# Antibody mutations at a cofactor biosynthesis domain

The target is a dinitrogenase iron-molybdenum cofactor biosynthesis domain-containing protein from Syntrophaceae.

Target sequence: MKVAIPMFKDRISPLFSTAPEALLVQTEGGRVCGSWKINLARLSPTERRVKFLGLGIEALFCGGIDEATRRWFERQGIHVEDNRMGNAMEILERHLYASCSERLNET

Starting antibody Fv, numbered sequentially along each chain: VH: QITLKESGPTLVKPTQTLTLTCTFSGFSLSTNNMAVSWIRQPPGKALEWLASIWAKDQEDNNPSLKSRLTVTKDTSKNQVVLTMTNMDPVDTATYYCARPDRPEGAATGLDIWGQGTLVTVSS VL: DIQMTQSPSSLSTSVGDRVTITCRASQDVGYLLAWYQQKPGKAPKLLIYAADRLQSGVASRFSGSGSGTDFTFTISSLQPEDVATYFCQQYYEDPWTFGQGTKLEIK

Folding the sequences together gives this model.
């Protein structure tokens, strides 16, 4: 599973549209297998969208994102987990764990 | 092999509502892959995108026609239905249904088209 | 709306000739551009997607190039069965829009 996380330093960027970089993360069986930094500086809005599309990701974990852009990614088959904040790797790991353990919240 | 076929009336009077059905056929058809775009072509003119309905049932419409268009799915019959209200002679066109080649996410253009149906709007 | 302008509007040439058709978008569409062939009384047939990728089952004499706003479609050696109208289409942004077409004939 390949995911991208628009970043500001080690945190999820507050805004998709202004993130200076992204982290591309490869996972298998719920574990991180690798990660790479992607430069997003000086991209137009179209270049930014097309850049993410070209990464071959299944999901985008981001902070604020406008509805038109979120829909655009969804139509390309990229699942958008928006309105996330905090440490990027923590949020990703929690998402992977929650997918495996959703019924634990009903004890 | 997936195929698409349009069906519906070929003659409609002005102000009437047009209802067209797109029927999928082919082996191993999955209901979660039912994405359809409706395209029309007036005689001798350019193709015009009307609307799409996606696997998650999101409908996108051409803004110039949005108030007149509705697209719905019947997954049990492998059908997508276009409804277009208040027809006018300028709406005379061949109407196509087409499928984007999408494994849920990579738009690659419209790779499967029906044969089209000519709809004439006339008194 | 993104306007798609094709050139030329019609073309008459000989079997074996190289054919070039251009398409210009009024704004950046990245590589989200397709080329279609339409024969009289028939539905369009997808030839090229993502600007330069040949659709499965399409003859290798067809090709595409370009990105952003300027795109080119080429038939390397015209065959009799290539008599048709050819359209470009952007699928970057709603409404999806088509070029007005290029009618190709053989002298």
């Amino acid at each position: 599973m390949k995911v991208a996380i628009p970043m500001f330093k080690d945190r999820i960027s507050p805004l998709f549209s202004t993130a200076p970089e992204a982290l591309l993360v490869q996972t298998e069986g719920g574990r991180v297998c690798g990660s790479w930094k992607i430069n997003l500086a000086r991209l137009s809005p179209t270049e930014r969208r097309v850049k993410f599309l070209g990464l071959g990701i299944e999901a985008l974990f981001c902070g604020g994102i406008d509805e038109a852009t979120r829909r655009w990614f969804e139509r390309q088959g990229i699942h958008v987990e928006d309105n996330r904040m905090g440490n990027a790797m923590e949020i990703l790991e929690r998402h992977l764990y929650a997918s495996c353990s959703e019924r634990l919240n009903e004890t | 092999q997936i195929t698409l076929k349009e069906s519906g009336p070929t003659l409609v009077k002005p102000t009437q509502t047009l209802t067209l059905t797109c029927t999928f056929s082919g082996f191993s058809l999955s209901t979660n892959n039912m994405a359809v775009s409706w395209i029309r072509q007036p005689p001798g003119k350019a193709l015009e995108w009307l609307a799409s309905i996606w696997a998650k049932d999101q409908e996108d419409n051409n803004p110039s026609l949005k108030s007149r268009l509705t697209v719905t799915k019947d997954t049990s019959k492998n059908q997508v239905v276009l409804t277009m209200t208040n027809m006018d002679p300028v709406d005379t066109a061949t109407y196509y249904c087409a499928r984007p080649d999408r494994p849920e996410g990579a738009a690659t253009g419209l790779d499967i088209w029906g044969q089209g149906t000519l709809v004439t709007v006339s008194s | 709306d993104i306007q798609m302008t094709q050139s030329p509007s019609s073309l008459s040439t000989s079997v074996g000739d190289r054919v070039t058709i251009t398409c210009r978008a009024s704004q950046d569409v990245g590589y989200l551009l397709a080329w279609y062939q339409q024969k009289p009384g028939k539905a369009p047939k997808l030839l090229i997607y993502a600007a330069d990728r040949l659709q499965s089952g399409v003859a290798s004499r067809f090709s595409g190039s370009g990105s952003g706003t300027d795109f080119t479609f080429t038939i390397s050696s015209l065959q009799p069965e290539d008599v048709a109208t050819y359209f470009c289409q952007q699928y970057y942004e709603d409404p999806w829009t088509f070029g007005q077409g290029t009618k190709l004939e053989i002298k």

All structures and outcomes here are predicted rather than measured, and real binding may differ.

## The heavy-chain loops

Step 1. Heavy-chain G105, in CDR-H3, grazes target R75, Q76 and G77. Is binding gained or reduced with G105→H?

Prediction: Reduced, so the starting design remains the current lead. No reliable pose emerges. A rigid ring may fit poorly where glycine lets the loop turn freely.

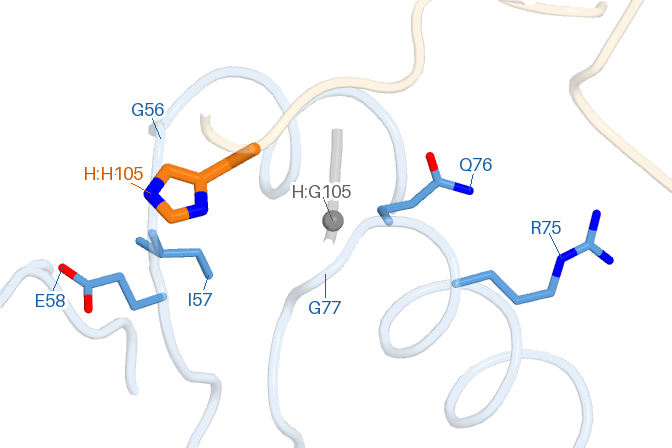
Heavy-chain G105→H is overlaid on the earlier pose near target G56–E58 and R75–G77, with the old side chain gray, the new one orange and target residues blue. In every panel, a dashed line is a polar contact in that particular model; some don't hold up in repeat predictions, and the text doesn't count them.

Step 2. Heavy-chain K56, in CDR-H2, has no consistent contact with the target. Can I make K56→A without losing binding?

Prediction: No, binding likely drops sharply, and the mutation is set aside. The antibody cannot be placed with confidence, a loss that direct contacts do not explain.

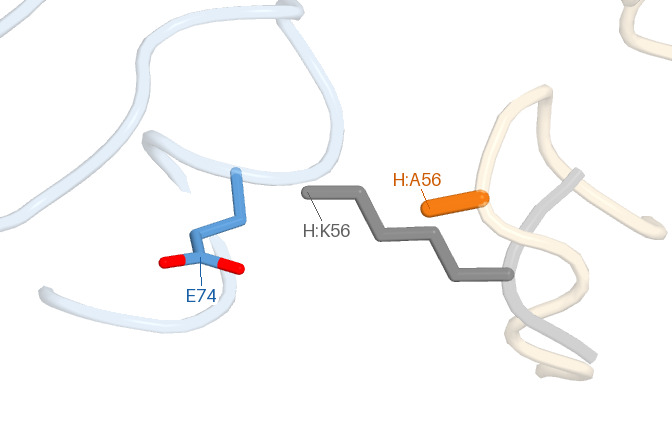
Heavy-chain K56→A is shown with target E74.

Step 3. In CDR-H3, heavy-chain E104 brushes target Q76 and G77, and heavy-chain A107 brushes Q76. Does E104→H + A107→R make the antibody less effective at binding?

Prediction: Yes, less effective, and the current lead stays. The pose becomes uncertain. Altered charge or added bulk could be responsible, but neither mutation is tested alone.

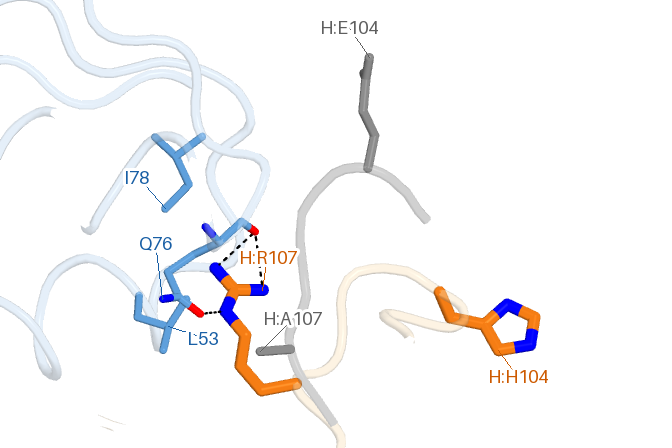
Heavy-chain E104→H + A107→R appears with target L53, Q76 and I78.

## Light-chain packing and the tip of CDR-H3

Step 4. Light-chain L32, in CDR-L1, rests against L53 and W72 on the target's helices. Does binding rise or fall with L32→V?

Prediction: It falls steeply, so leucine stays. No dependable pose is found. Valine is also hydrophobic, but is probably too short to reach across this patch.

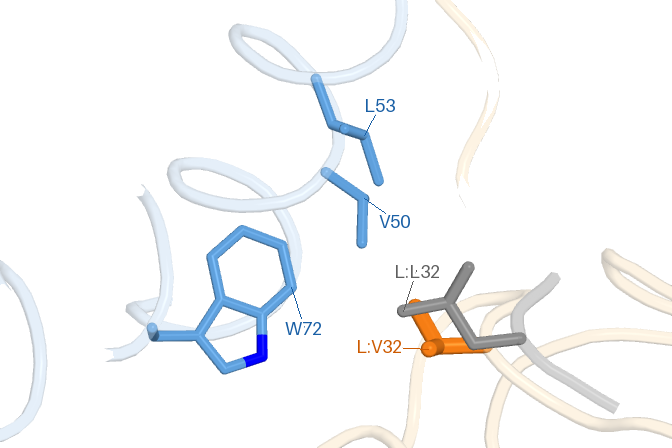
Light-chain L32→V is drawn beside target V50, L53 and W72.

Step 5. Light-chain Y92, in CDR-L3, packs against target T46, R49 and W72, hydrogen-bonding to T46 and R49 and, through its backbone, to W72. Heavy-chain G105 skims target R75–G77. Can I order heavy-chain G105→A + light-chain Y92→W without risking binding?

Prediction: No, binding likely drops a long way, and the pair is discarded. The model settles on no clear pose. Tryptophan may be too broad for the tyrosine's site, though the alanine could also contribute.

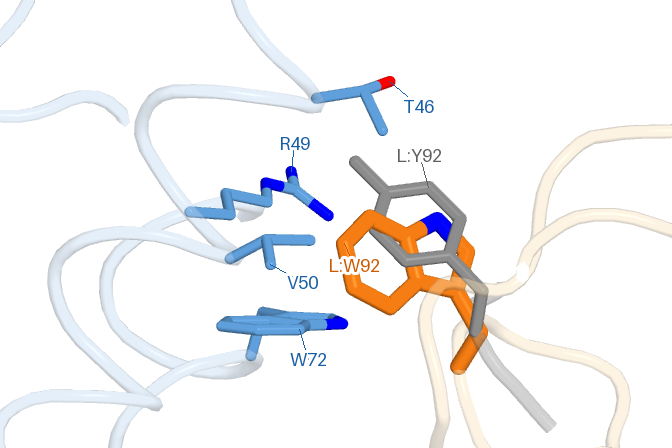
Light-chain Y92→W is shown among target T46, R49, V50 and W72.

Step 6. Heavy-chain E104 makes only glancing contact with target Q76 and G77. Does E104→P render the antibody less effective?

Prediction: No, more effective, and this variant becomes the current lead. The proline just reaches target E58. Elsewhere, light-chain Y31 gains a hydrogen bond to the backbone of target G54, and light-chain Y92 gains packing against target V50. Proline may help by stiffening the loop, or by removing a negative charge near target E58.

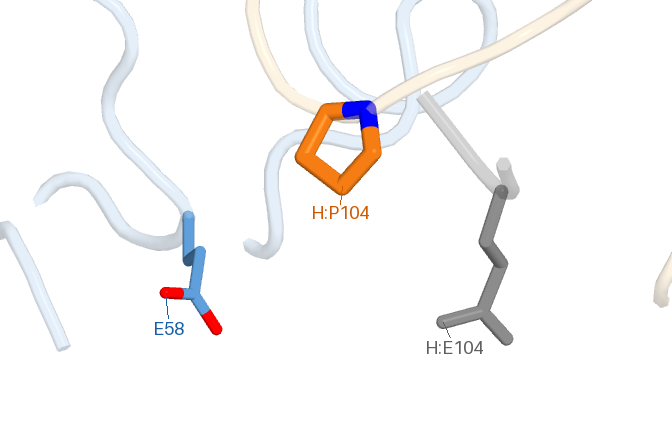
Heavy-chain E104→P appears near target E58, with the earlier antibody overlaid on the new pose.

Step 7. Heavy-chain W54, in CDR-H2, lies against target R75, while heavy-chain G105 now grazes target L53, G56 and I57. Is binding gained or reduced with W54→R + G105→M?

Prediction: Neither; it is about the same, and the current lead stays. The new arginine still packs against target R75, and the methionine lies along target G56, I57 and E58. Light-chain Y31 gains a hydrogen bond to the backbone of target V50 but leaves target L53, and heavy-chain D60 loses its salt bridge to target R71. The gains and losses may cancel.

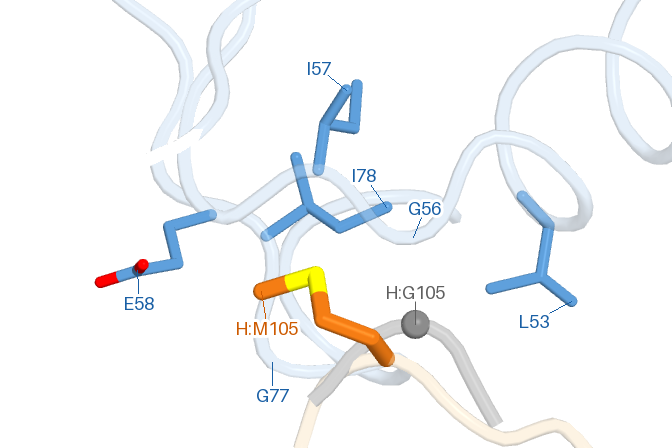
Heavy-chain G105→M is drawn with target L53, G56–E58, G77 and I78.

Step 8. Heavy-chain G105 sits lightly against target L53, G56 and I57. Can I introduce G105→I and keep binding?

Prediction: No, binding likely drops sharply, so glycine stays. There is no trustworthy pose. Unlike flexible methionine, isoleucine branches right beside the backbone, which may strain this turn.

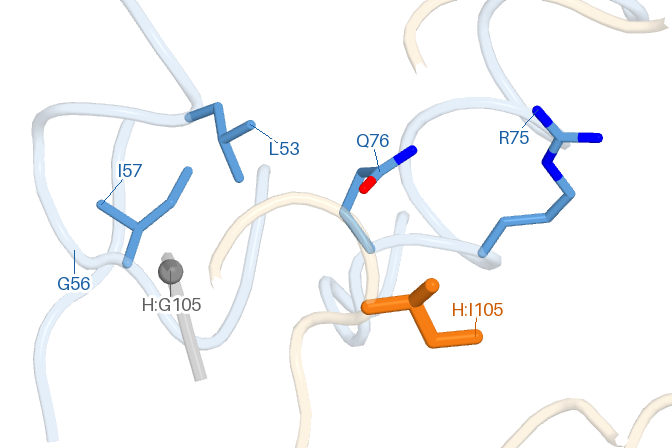
Heavy-chain G105→I is overlaid on the earlier pose near target L53, G56, I57, R75 and Q76.

Step 9. Light-chain D94, in CDR-L3, forms a salt bridge with target R75, and heavy-chain G105 has the same light contacts. Does heavy-chain G105→W + light-chain D94→Q weaken binding?

Prediction: Yes, it weakens, and neither mutation is kept. The tryptophan's backbone hydrogen-bonds to that of target Q76, but the glutamine hardly reaches target R75, and light-chain Y31 loses its packing on target L53. The new bond apparently fails to offset these losses, though neither mutation can be singled out.

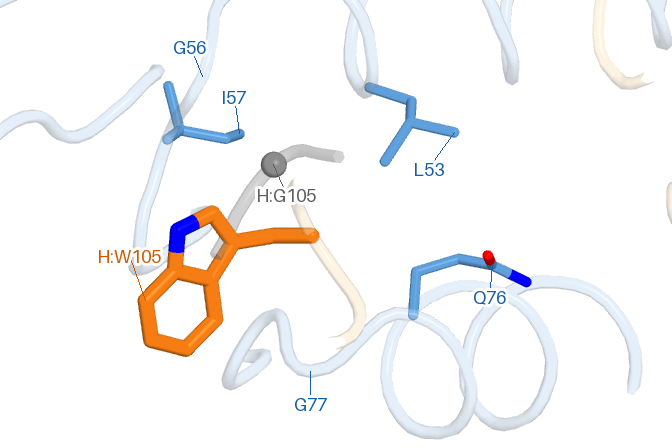
Heavy-chain G105→W is shown with target L53, G56, I57, Q76 and G77.

## The hydrophobic patch and neighboring arginines

Step 10. Light-chain L32 still spans target L53 and W72. Is binding gained or reduced with L32→Y?

Prediction: Greatly reduced, so the current lead stands. The model cannot dock this variant reliably. Since smaller valine and larger tyrosine both fare badly, the site seems to select for leucine's size and shape.

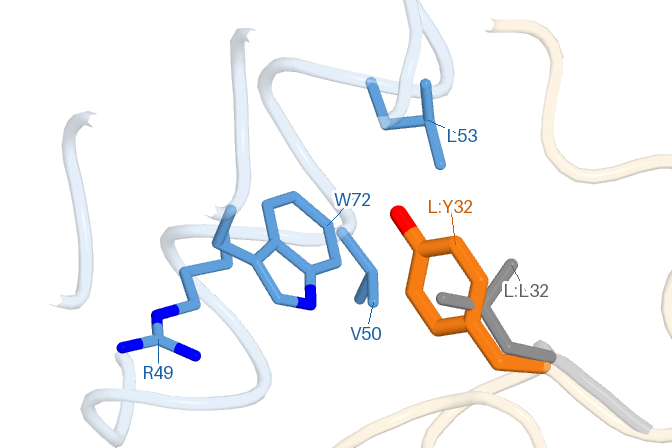
Light-chain L32→Y is overlaid on the earlier pose beside target R49, V50, L53 and W72.

Step 11. Light-chain Y31, in CDR-L1, covers target V50 and L53 and hydrogen-bonds to the backbone of target G54. Can I order Y31→I without worrying about binding?

Prediction: No, a large drop is likely, and tyrosine stays. No convincing pose remains. Isoleucine lacks both the flat ring and the hydroxyl, so hydrophobicity alone is probably insufficient here.

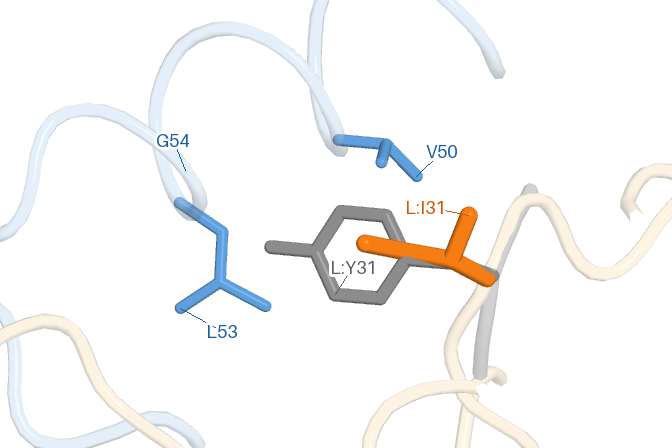
Light-chain Y31→I appears with target V50, L53 and G54.

Step 12. Light-chain D94 pairs its charge with target R75. Does D94→W make the antibody less effective at binding?

Prediction: Yes, less effective, and it is not carried forward. The tryptophan only skims target R75, and light-chain Y31 comes off target L53. Heavy-chain Q58 gains a hydrogen bond to target R71, and heavy-chain P104 packs against target G77. The bulky ring seems to give up the salt bridge without supplying close packing in its place.

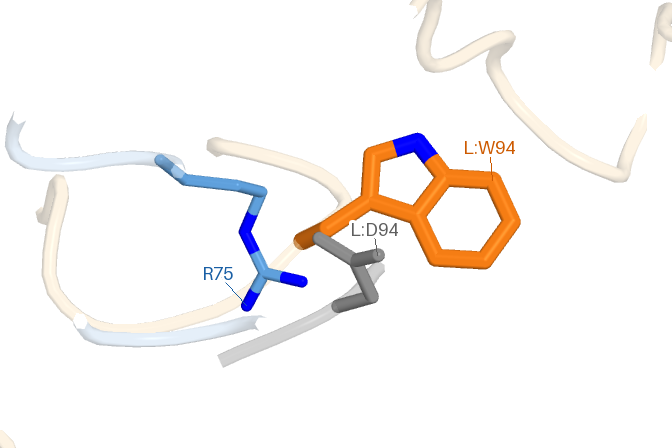
Light-chain D94→W is drawn next to target R75.

Step 13. Heavy-chain D60, in CDR-H2, forms salt bridges with target R71 and R75. Light-chain Y92 hydrogen-bonds to target T46, R49 and W72 and packs against these and V50. Does binding rise or fall with heavy-chain D60→Y + light-chain Y92→H?

Prediction: It falls steeply, leaving the current lead in place. The pose is unresolved. Removing the acid beside the arginines is a plausible cause, but the smaller histidine ring may also matter.

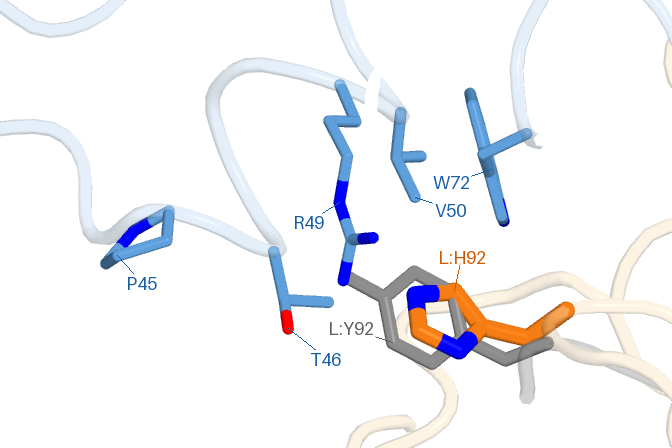
Light-chain Y92→H is shown among target P45, T46, R49, V50 and W72.

## CDR-H3 and CDR-L3 along the helices

Step 14. Heavy-chain A107 now makes faint contact with target L53. Can I make A107→P without losing binding?

Prediction: Yes, binding should improve greatly, and A107→P joins heavy-chain E104→P in the current lead. The new proline packs against target L53, although light-chain Y92 loses its packing on target V50. The ring probably adds hydrophobic contact while holding CDR-H3 in a suitable shape.

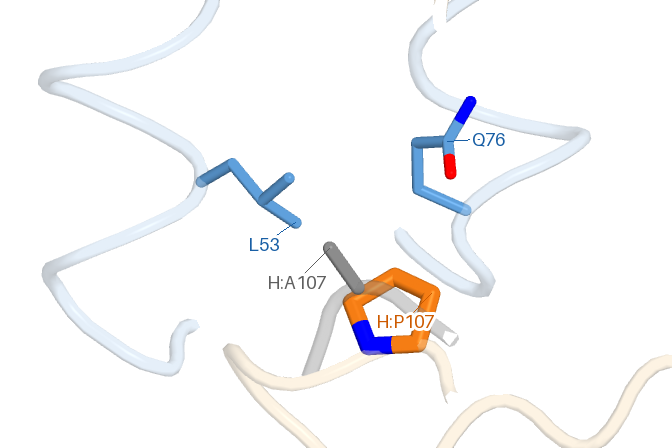
Heavy-chain A107→P appears with target L53 and Q76.

Step 15. Light-chain Y92 packs against and hydrogen-bonds to target T46, R49 and W72, while light-chain D94 bridges to target R75. Does Y92→I + D94→I render the antibody less effective?

Prediction: No, more effective, and both mutations enter the current lead. Light-chain I92 gives up target T46 and R49 but keeps the packing and backbone hydrogen bond with W72. Light-chain I94 packs against target R75. Light-chain E93 gains a salt bridge to target R49, while light-chain L32 loses its packing on target W72. Compact packing and the new charge pair may outweigh the lost bonds, but the credit belongs to the mutations jointly.

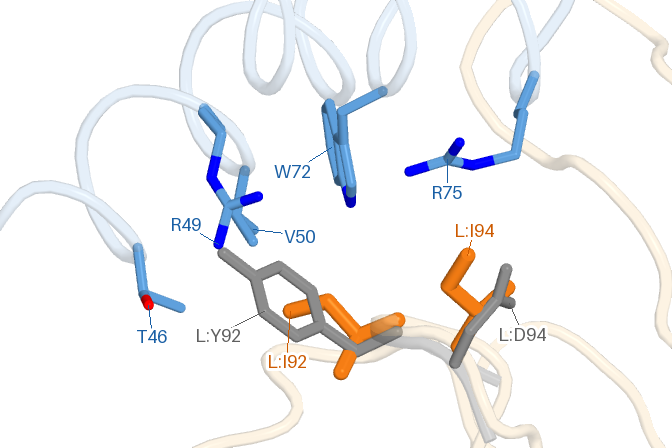
Light-chain Y92→I + D94→I is drawn with target T46, R49, V50, W72 and R75.

## The salt bridges and the edge of CDR-L1

Step 16. Light-chain E93, in CDR-L3, now pairs with target R49. Is binding gained or reduced with E93→Y?

Prediction: Greatly reduced, so glutamate stays. The model finds no secure pose. Neutral tyrosine cannot replace the salt bridge, which may be the main hold on target R49 once light-chain Y92 is gone.

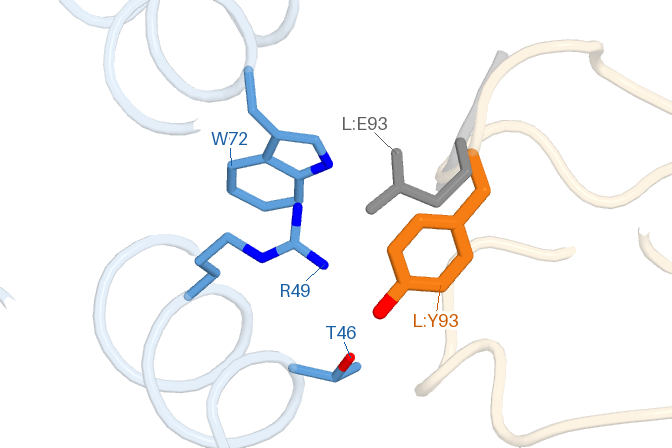
Light-chain E93→Y is overlaid on the earlier pose near target T46, R49 and W72.

Step 17. Heavy-chain D60 pairs with target R71 and R75, and light-chain I92 holds target W72 through packing and a backbone hydrogen bond. Can I order heavy-chain D60→Q + light-chain I92→R and keep binding?

Prediction: No, binding likely drops sharply, and the pair is dropped. The placement is unreliable. Glutamine removes a complementary charge and the arginine may be repelled by target R49, so either could be responsible.

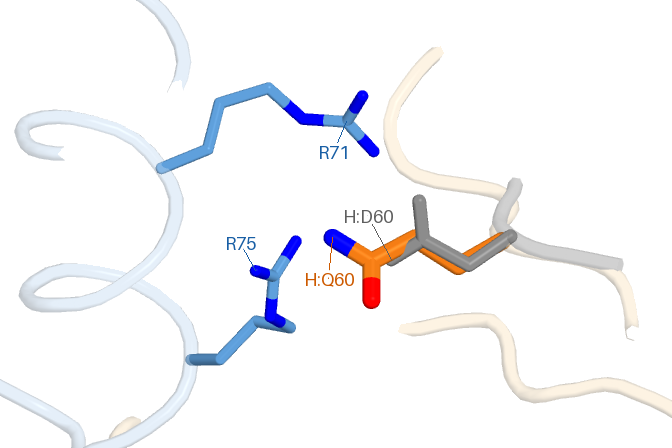
Heavy-chain D60→Q is overlaid on the earlier pose beside target R71 and R75.

Step 18. Light-chain G30, in CDR-L1, just brushes target V50. Does G30→S make the antibody less effective at binding?

Prediction: Yes, less effective, and the current lead stays. Serine packs against target V50, and heavy-chain Q58 gains a hydrogen bond to target R71. Light-chain D28 escapes the like charge of target E47 but loses its packing on T46, and light-chain Y31 leaves target L53. Even a small side chain may shift the loop away from useful packing.

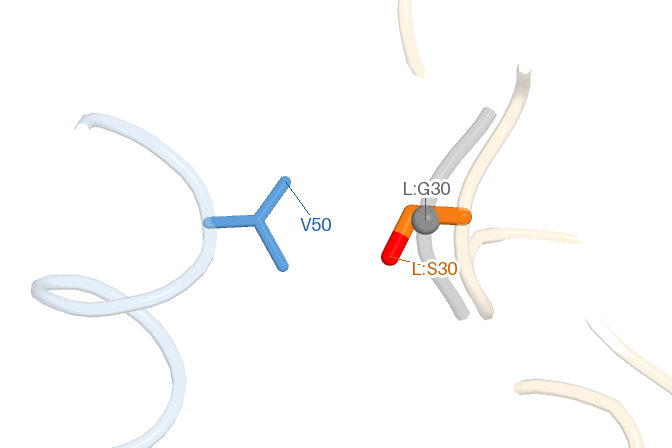
Light-chain G30→S is shown beside target V50.

## The whole interface

The best design carries heavy-chain E104→P + A107→P and light-chain Y92→I + D94→I, and is predicted to bind far better than the start.

Final sequence: VH: QITLKESGPTLVKPTQTLTLTCTFSGFSLSTNNMAVSWIRQPPGKALEWLASIWAKDQEDNNPSLKSRLTVTKDTSKNQVVLTMTNMDPVDTATYYCARPDRPPGAPTGLDIWGQGTLVTVSS VL: DIQMTQSPSSLSTSVGDRVTITCRASQDVGYLLAWYQQKPGKAPKLLIYAADRLQSGVASRFSGSGSGTDFTFTISSLQPEDVATYFCQQYIEIPWTFGQGTKLEIK

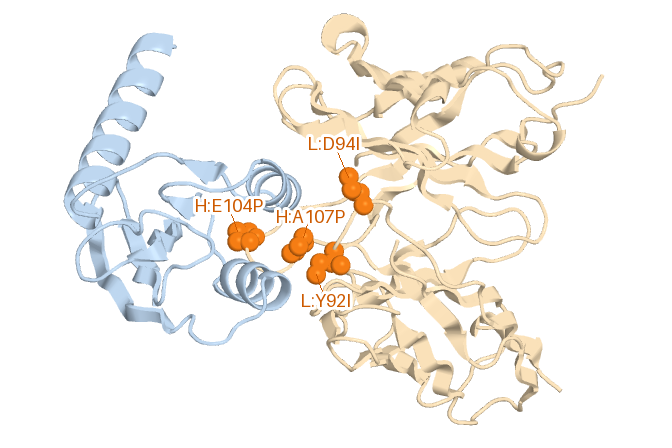
The final complex shows the target in pale blue and the antibody in pale orange, with side chains that differ from the start as orange spheres.

The predictions favor closely fitted cover for the target's hydrophobic patch: light-chain Y31 over target V50, L53 and G54, light-chain L32 and heavy-chain P107 on target L53, and light-chain I92 on target W72. In CDR-H3 they also favor heavy-chain P104, which ends up against target G56.

Around the target's arginines, they favor a mix of acids and packing. Heavy-chain D60 pairs with target R71 and R75, and light-chain E93 with target R49. Heavy-chain W54 and light-chain I94 lie against target R75, whose backbone takes a hydrogen bond from heavy-chain R102.

They argue against neutralizing those acids, resizing light-chain L32, removing the ring of light-chain Y31, or putting tryptophan at light-chain 94. Sparse contact does not make a position free to change: the predictions also favor keeping heavy-chain K56 and light-chain G30, and avoiding aromatic or β-branched side chains at heavy-chain 105.